Interviewer: The target is the homeodomain phBC6A51-type domain-containing protein from Candidatus Melainabacteria bacterium GWF2_37_15: MVKELTPKQLEVILEFIKIGKVEEACKQAGIAKSTYYEWLKIPEFQAELKQQQEQVYESTVSSMKYLLSKAVETQEQLLNSENERVRLRVSSAIINNAVKIFEMANLNKRLQGIEKHLDEMEQLKELRKKLDEKRI

The starting design is a 75-residue minibinder: MSKRKKKDSDDEDLEKIEKINELIDKLEVFLDYLDEFADRVGFPNLKPDVRAARISVESLRETADEAKEILEEDS

Predicted structure:
């Protein structure tokens, strides 16, 4: 069973996630900075901190997607503008942005494949190093 | 129709442009937070969705600026 953190440990993690600065989070939680850094050596504290950071990151990404959807939706309403030049500019922008996004998704897939290949090469180099050490 | 009806239509367009800029400003705060967060905690590469959002924000702001300029020229 994973050890549970103390209320103080949980408090400073949550304050750090909110504020983003160690000194201010420690002040809010009522602990010394040195106490925080000693707690960082504890595996359970590290794991909880990482989990909370990942959760906030994903929550922030979700909020970002929502706001982006609203901005795009509002831009699409300008397709109904009585001004012909506004309609033309907005329709062109929607098309061009869609093309840019599609191209970037393709590049990201290619880069991910390259990164995976490089990781595999690094693992093979480590195995070769270990085998060479045994031969000597 | 009266000059007030055309003025009201332009004001509706300008209101939408202002809303887009407000949403973009909030988006940039989130994107800056994510970049600073990743740097500070050693998070891996930004997810493709974040990169796509930066592209879309740039396009939205450029388009909003140009649409506003068009409406001001035609007024």

Where do they meet?

Designer: Two binder helices and their connecting loop lie along a mostly helical site. Helix 1 follows the target from S81 back to Q53, the loop sits by target Y57, and helix 2 covers target residues from M64 to N108. All structures and outcomes here are predictions, with no measured affinities behind them. Each design is compared with the best so far, called the reference.

Interviewer: Binder F30 lies against target T60, S63, M64 and L67, and binder D49 forms a salt bridge with target K65. Should F30Y with D49Q go into affinity maturation?

Designer: It is optional; predicted binding seems unaffected, so the reference stays. Tyrosine keeps those contacts except M64, while glutamine gives up the salt bridge, which may therefore be dispensable.

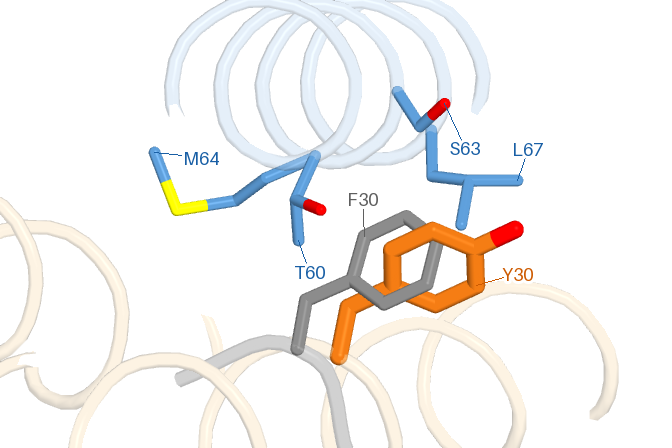
F30Y beside target T60, S63, M64 and L67, with the old side chain gray, the new one orange and target residues blue. Here and below, any dashes link polar atoms that lie close in one sampled model; the text counts only contacts that most of the models share.

Interviewer: Consider D49E with S56A, on helix 2. D49 pairs with target K65, while S56 touches target L68 and hydrogen-bonds to N97. Is binding raised, lowered or preserved?

Designer: Preserved, by prediction, and neither is kept. The longer glutamate loses the salt bridge despite its charge, and alanine retains L68 but has no hydroxyl for N97. Neither polar link appears essential.

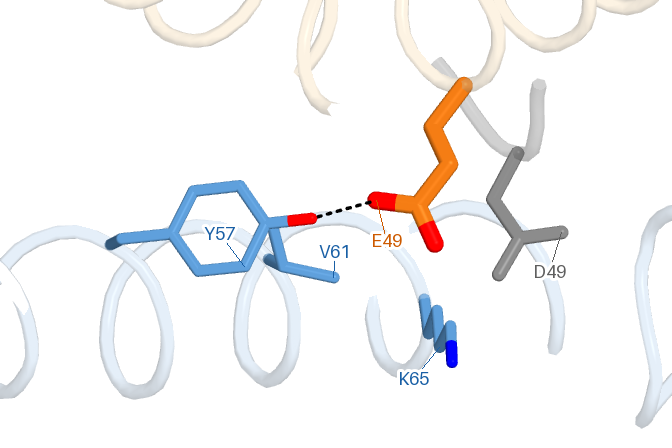
D49E near target Y57, V61 and K65, with the old binder laid onto the new pose.

Interviewer: Near the binder's C-terminus, I70 rests on target R85 and V86, while D74 hydrogen-bonds to target N83 and pairs with R85. Could I70K with D74Y weaken the interaction?

Designer: Yes, it is predicted to weaken it greatly, and both are dropped. No reliable binding arrangement emerges. Adding a positive charge and removing a negative one beside target R85 plausibly turns attraction into repulsion.

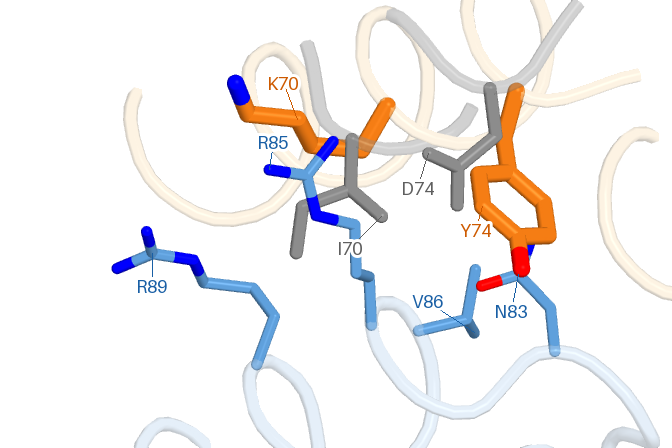
I70K and D74Y with target N83, R85, V86 and R89.

Interviewer: Binder K26 grazes target L67, and binder L60 sits against target A71, V72 and Q75. Is K26R with L60Q a neutral change?

Designer: No, it is predicted to be detrimental, so the reference stands. Arginine settles onto L67, but glutamine loses V72, and binder A53 and S56 lose their packing against target M64 and L68. A polar amide may suit this largely nonpolar patch poorly.

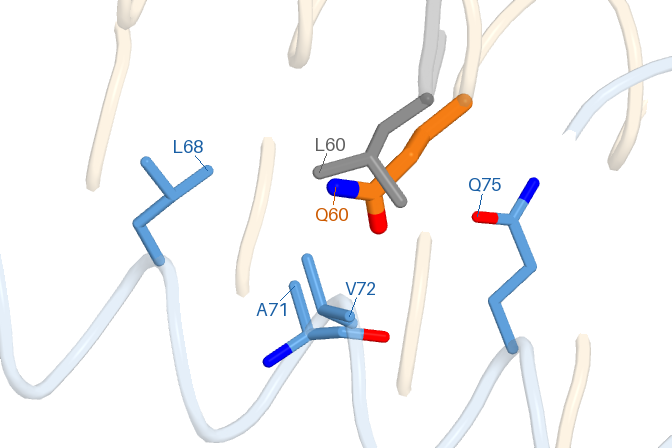
L60Q with target L68, A71, V72 and Q75.

Interviewer: On helix 2, A52 touches target I101 and E66 forms a salt bridge with target R89. Is the A52G, E66N design a stronger binder than the reference?

Designer: No, it is computed to be equivalent and is set aside. Glycine makes no lasting contact, and asparagine touches R89 without the charge pairing. Binder E62 now bridges to R89, which may compensate.

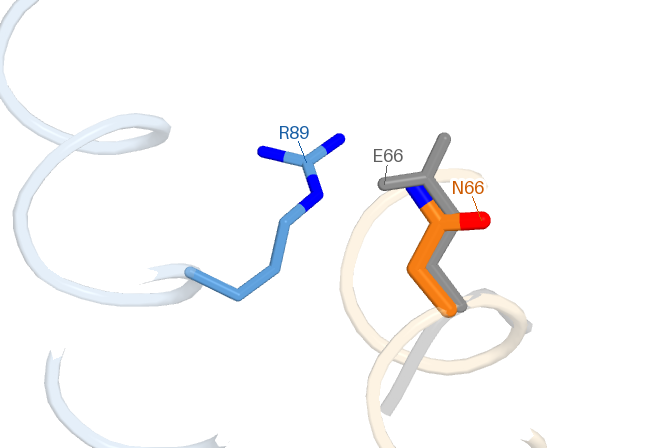
E66N with target R89.

Interviewer: Binder F30 covers target T60, S63, M64 and L67. In the binder's loop, K47 touches target Y57 and pairs with E58. Explain what F30N with K47R does.

Designer: It enhances predicted binding, and this design becomes the reference. Asparagine keeps T60 and hydrogen-bonds to S63, while binder K26 now lies against target L67. Arginine keeps lysine's contacts and adds target V61, though it approaches the positive K65. Either the hydrogen bond or the added packing could account for the gain.

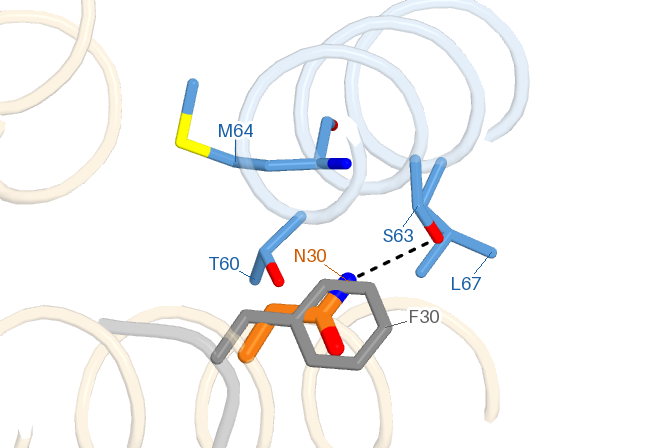
F30N with target T60, S63, M64 and L67.

Interviewer: Binder L34 contacts target Y57, T60 and V61, while binder E62 only brushes target R89. Should L34N with E62K go into affinity maturation?

Designer: It is optional; modelled binding seems unaffected, and the reference stays. Asparagine keeps Y57 and hydrogen-bonds to T60, while lysine finds no stable partner. Binder N30 trades its bond to target S63 for contact with M64, so gains and losses may cancel.

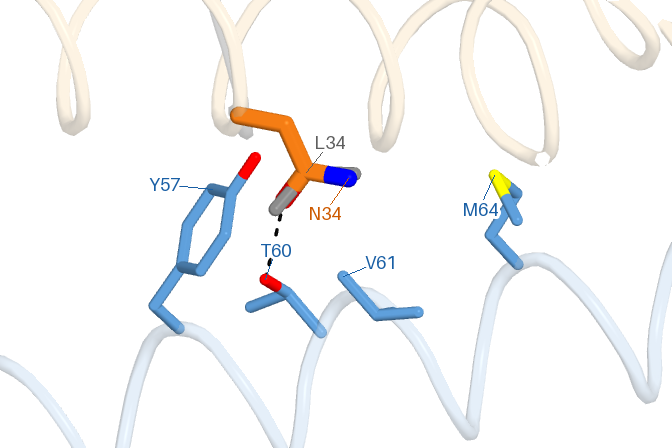
L34N with target Y57, T60, V61 and M64.

Interviewer: Consider L23F with A52S. L23 rests on target K70 and A71, and A52 on target I101. Does binding rise, fall or hold?

Designer: It is predicted to hold, and neither is adopted. Phenylalanine keeps leucine's partners, serine hardly reaches I101, and binder K19 loses target T74. Position 23 apparently has room for a ring but little use for one.

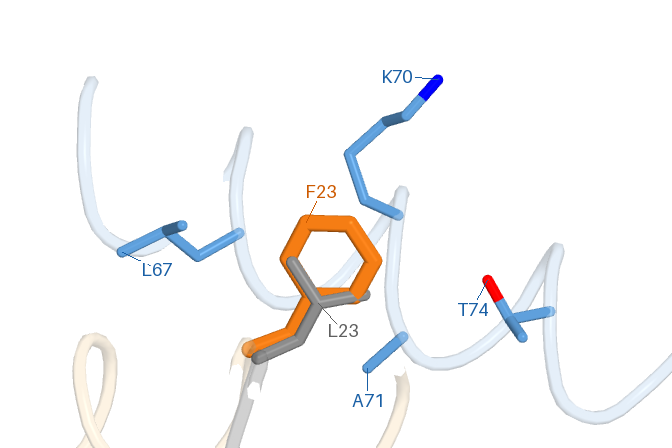
L23F with target L67, K70, A71 and T74.

Interviewer: Binder D13 touches target L78 and hydrogen-bonds to S81, and binder V50 touches target M64. Could D13S with V50L weaken the interaction?

Designer: Unlikely; it is expected to stay similar, leaving the reference unchanged. Serine mostly withdraws, but binder I17 closes onto target L78, perhaps offsetting the loss. Leucine maintains the hydrophobic contact with M64.

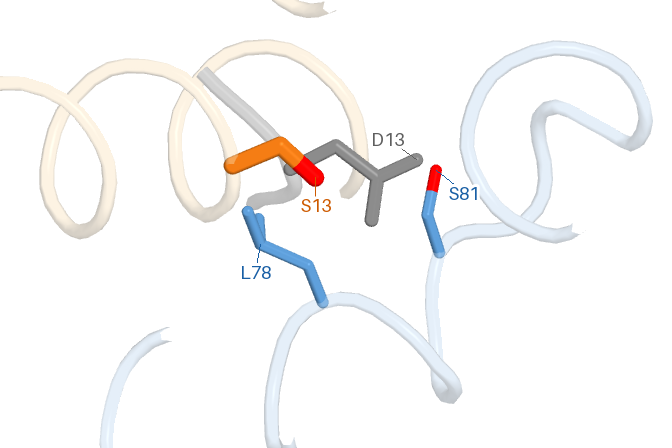
D13S with target L78 and S81.

Interviewer: Binder I17 skims target L78, and binder I70 lies on target R85 and V86. Is I17M with I70V neutral?

Designer: No, the predicted effect is detrimental, so both are discarded. Methionine reaches target L78 and V86, while valine exchanges V86 for R89. Binder T63 gains a hydrogen bond to target Q75, but links to target N83, N97 and I101 are lost. Repacking around V86 may shift helix 2, and either mutation could be responsible.

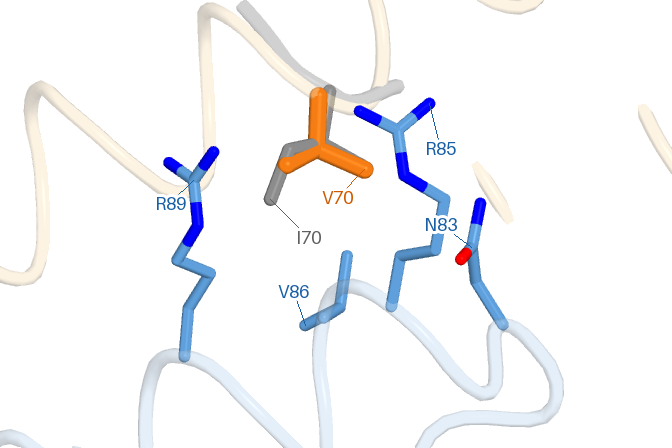
I70V with target N83, R85, V86 and R89.

Interviewer: Binder K26 now touches target L67, and binder E66 pairs with target R89. Does the K26N, E66Q design bind more strongly than the reference?

Designer: No, it is predicted to be equivalent and is not kept. Both amides retain their neighbors, though the salt bridge goes, as do links from binder R51 and A52 to target N108 and I101. Again, position 66 seems not to need its charge.

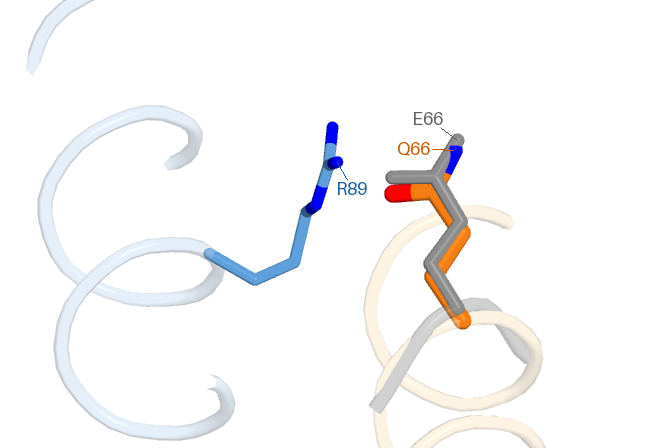
E66Q with target R89.

Interviewer: Binder Y33 leans on target V56 and T60, while binder A67 scarcely meets target V86. Explain what Y33R with A67S does.

Designer: It leaves computed binding unchanged, so the reference stays. Arginine keeps only T60, serine remains peripheral, and binder F43 gains target Q53. The ring at position 33 appears replaceable.

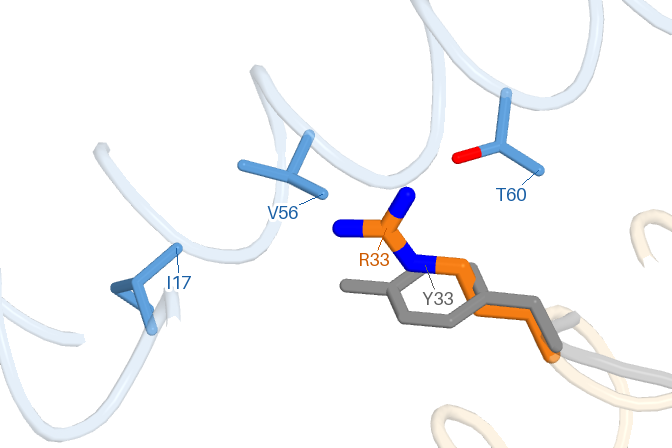
Y33R with target I17, V56 and T60.

Interviewer: On helix 1, D13 meets target L78 and S81, and L27 nestles among target M64, L67 and L68. Could D13L with L27F weaken the interaction?

Designer: Yes, a large loss is predicted, and both are dropped. The binder's placement is too uncertain to assign contacts. A rigid ring may overcrowd that hydrophobic patch. The earlier tolerance of D13S points toward L27F, although leucine at 13 could also be harmful.

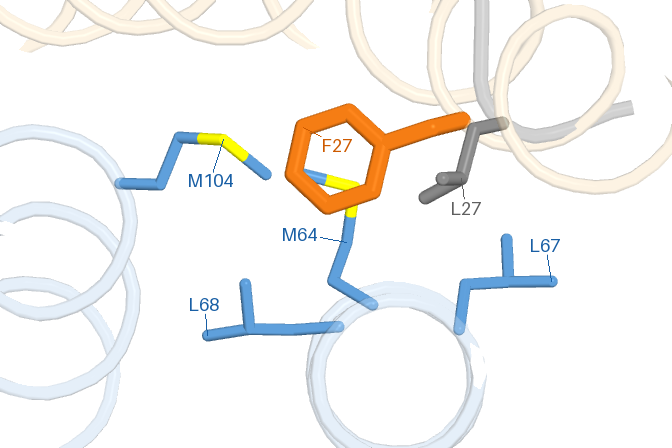
L27F with target M64, L67, L68 and M104.

Interviewer: Consider N30L with E62Q. N30 touches target T60 and hydrogen-bonds to S63, while E62 grazes target R89. Does this raise, lower or preserve binding?

Designer: It preserves predicted binding, and the reference keeps N30. Leucine contacts target S63, M64 and L67, binder K26 leaves L67, and glutamine has no steady partner. Hydrophobic packing may substitute for the hydrogen bond, so position 30 apparently need not be polar.

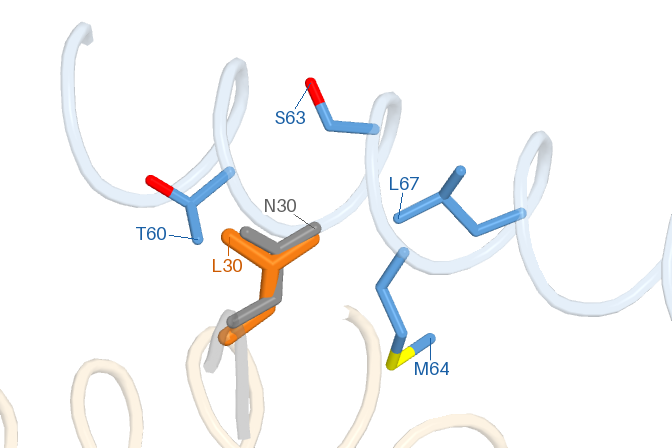
N30L with target T60, S63, M64 and L67.

Interviewer: Binder I17 lightly touches target L78, and binder L60 rests on target A71 and Q75. Is I17N with L60A a neutral change?

Designer: No, it is predicted to be strongly detrimental, and neither is kept. Asparagine stays marginal, while alanine loses hold of the target. Binder N30 and L34 gain target M64, but links to target K65, T74 and N108 disappear. Together with L60Q, this suggests leucine's nonpolar bulk matters, though asparagine could also destabilize helix 1.

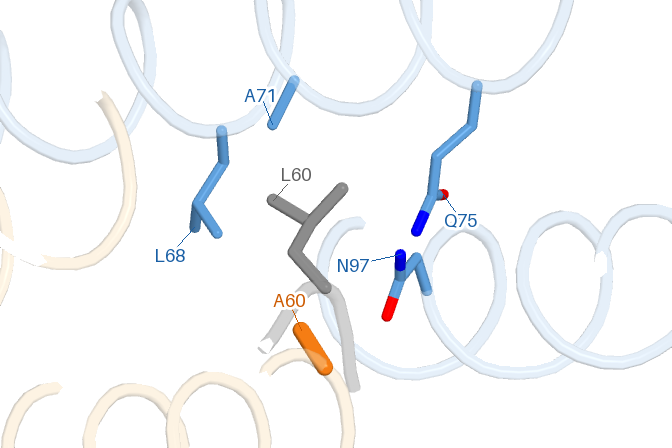
L60A with target L68, A71, Q75 and N97.

Interviewer: Binder L23 contacts target K70 and A71, and binder T63 fits against target V90 and A93. Is the L23N, T63Y design stronger than the reference?

Designer: No, it is predicted to be far weaker and is discarded. With no dependable model of the complex, contacts cannot explain why. Tyrosine may be too large for threonine's space, or asparagine may remove needed hydrophobic packing.

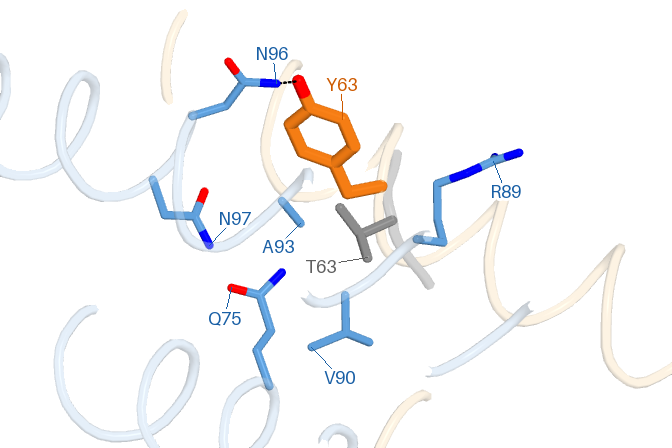
T63Y with target Q75, R89, V90, A93, N96 and N97.

Interviewer: At the end of helix 1, F37 touches target I17, Q53 and Y57, and V41 touches target Q53. Explain what F37L with V41L does.

Designer: It enhances predicted binding, and both join the reference. Binder L37 lies against target V56 and Y57, and binder L41 spans target K50, Q53 and E54. Binder R40 gains target Q53, while binder Y33 loses target T60. Shrinking one side chain and lengthening another a turn away may seat the helix better, but their contributions cannot be separated.

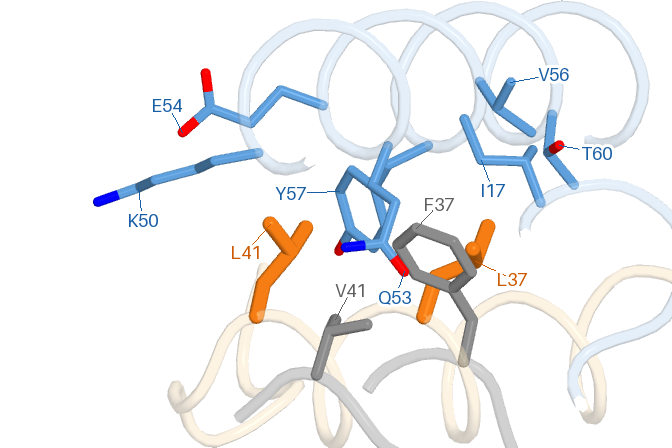
F37L and V41L with target I17, K50, Q53, E54, V56, Y57 and T60.

Interviewer: Which design is best overall?

Designer: The one carrying F30N, F37L, V41L and K47R, which is predicted to bind better than the start: MSKRKKKDSDDEDLEKIEKINELIDKLEVNLDYLDELADRLGFPNLRPDVRAARISVESLRETADEAKEILEEDS

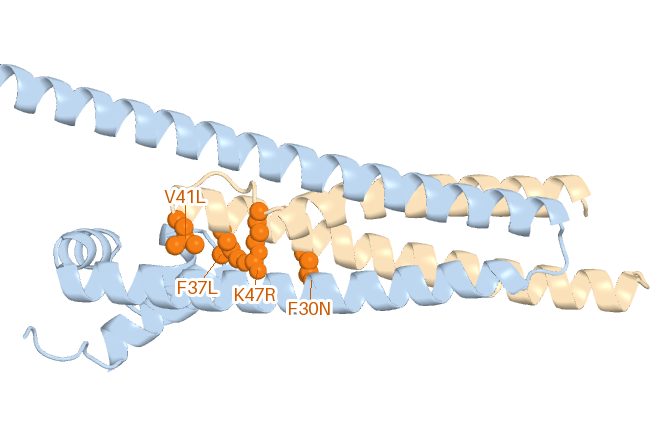
The final complex, with the target pale blue, the binder pale orange and side chains that differ from the start as orange spheres.

Interviewer: What does this target want from a binder?

Designer: The predictions favor medium-sized hydrophobic side chains along its helices. Binder L27 fits target M64, L67 and L68, binder L60 meets target A71 and Q75, and binder I70 covers target V86. They also favor leucine or phenylalanine at binder position 23, compact threonine at 63, and aspartate at 74 facing target R85. The modelled gains come from leucines at 37 and 41 together, and from asparagine at 30 combined with arginine at 47.

Binder positions 30, 33, 34, 49, 52 and 66 look more forgiving, and the salt bridges at 49 and 66 seem optional. The predictions argue against rings at 27 or 63, small or polar residues at 60, and added positive charge near target R85. They also suggest caution in replacing binder I17 or I70. Because the mutations come in pairs, each single-position preference remains an inference.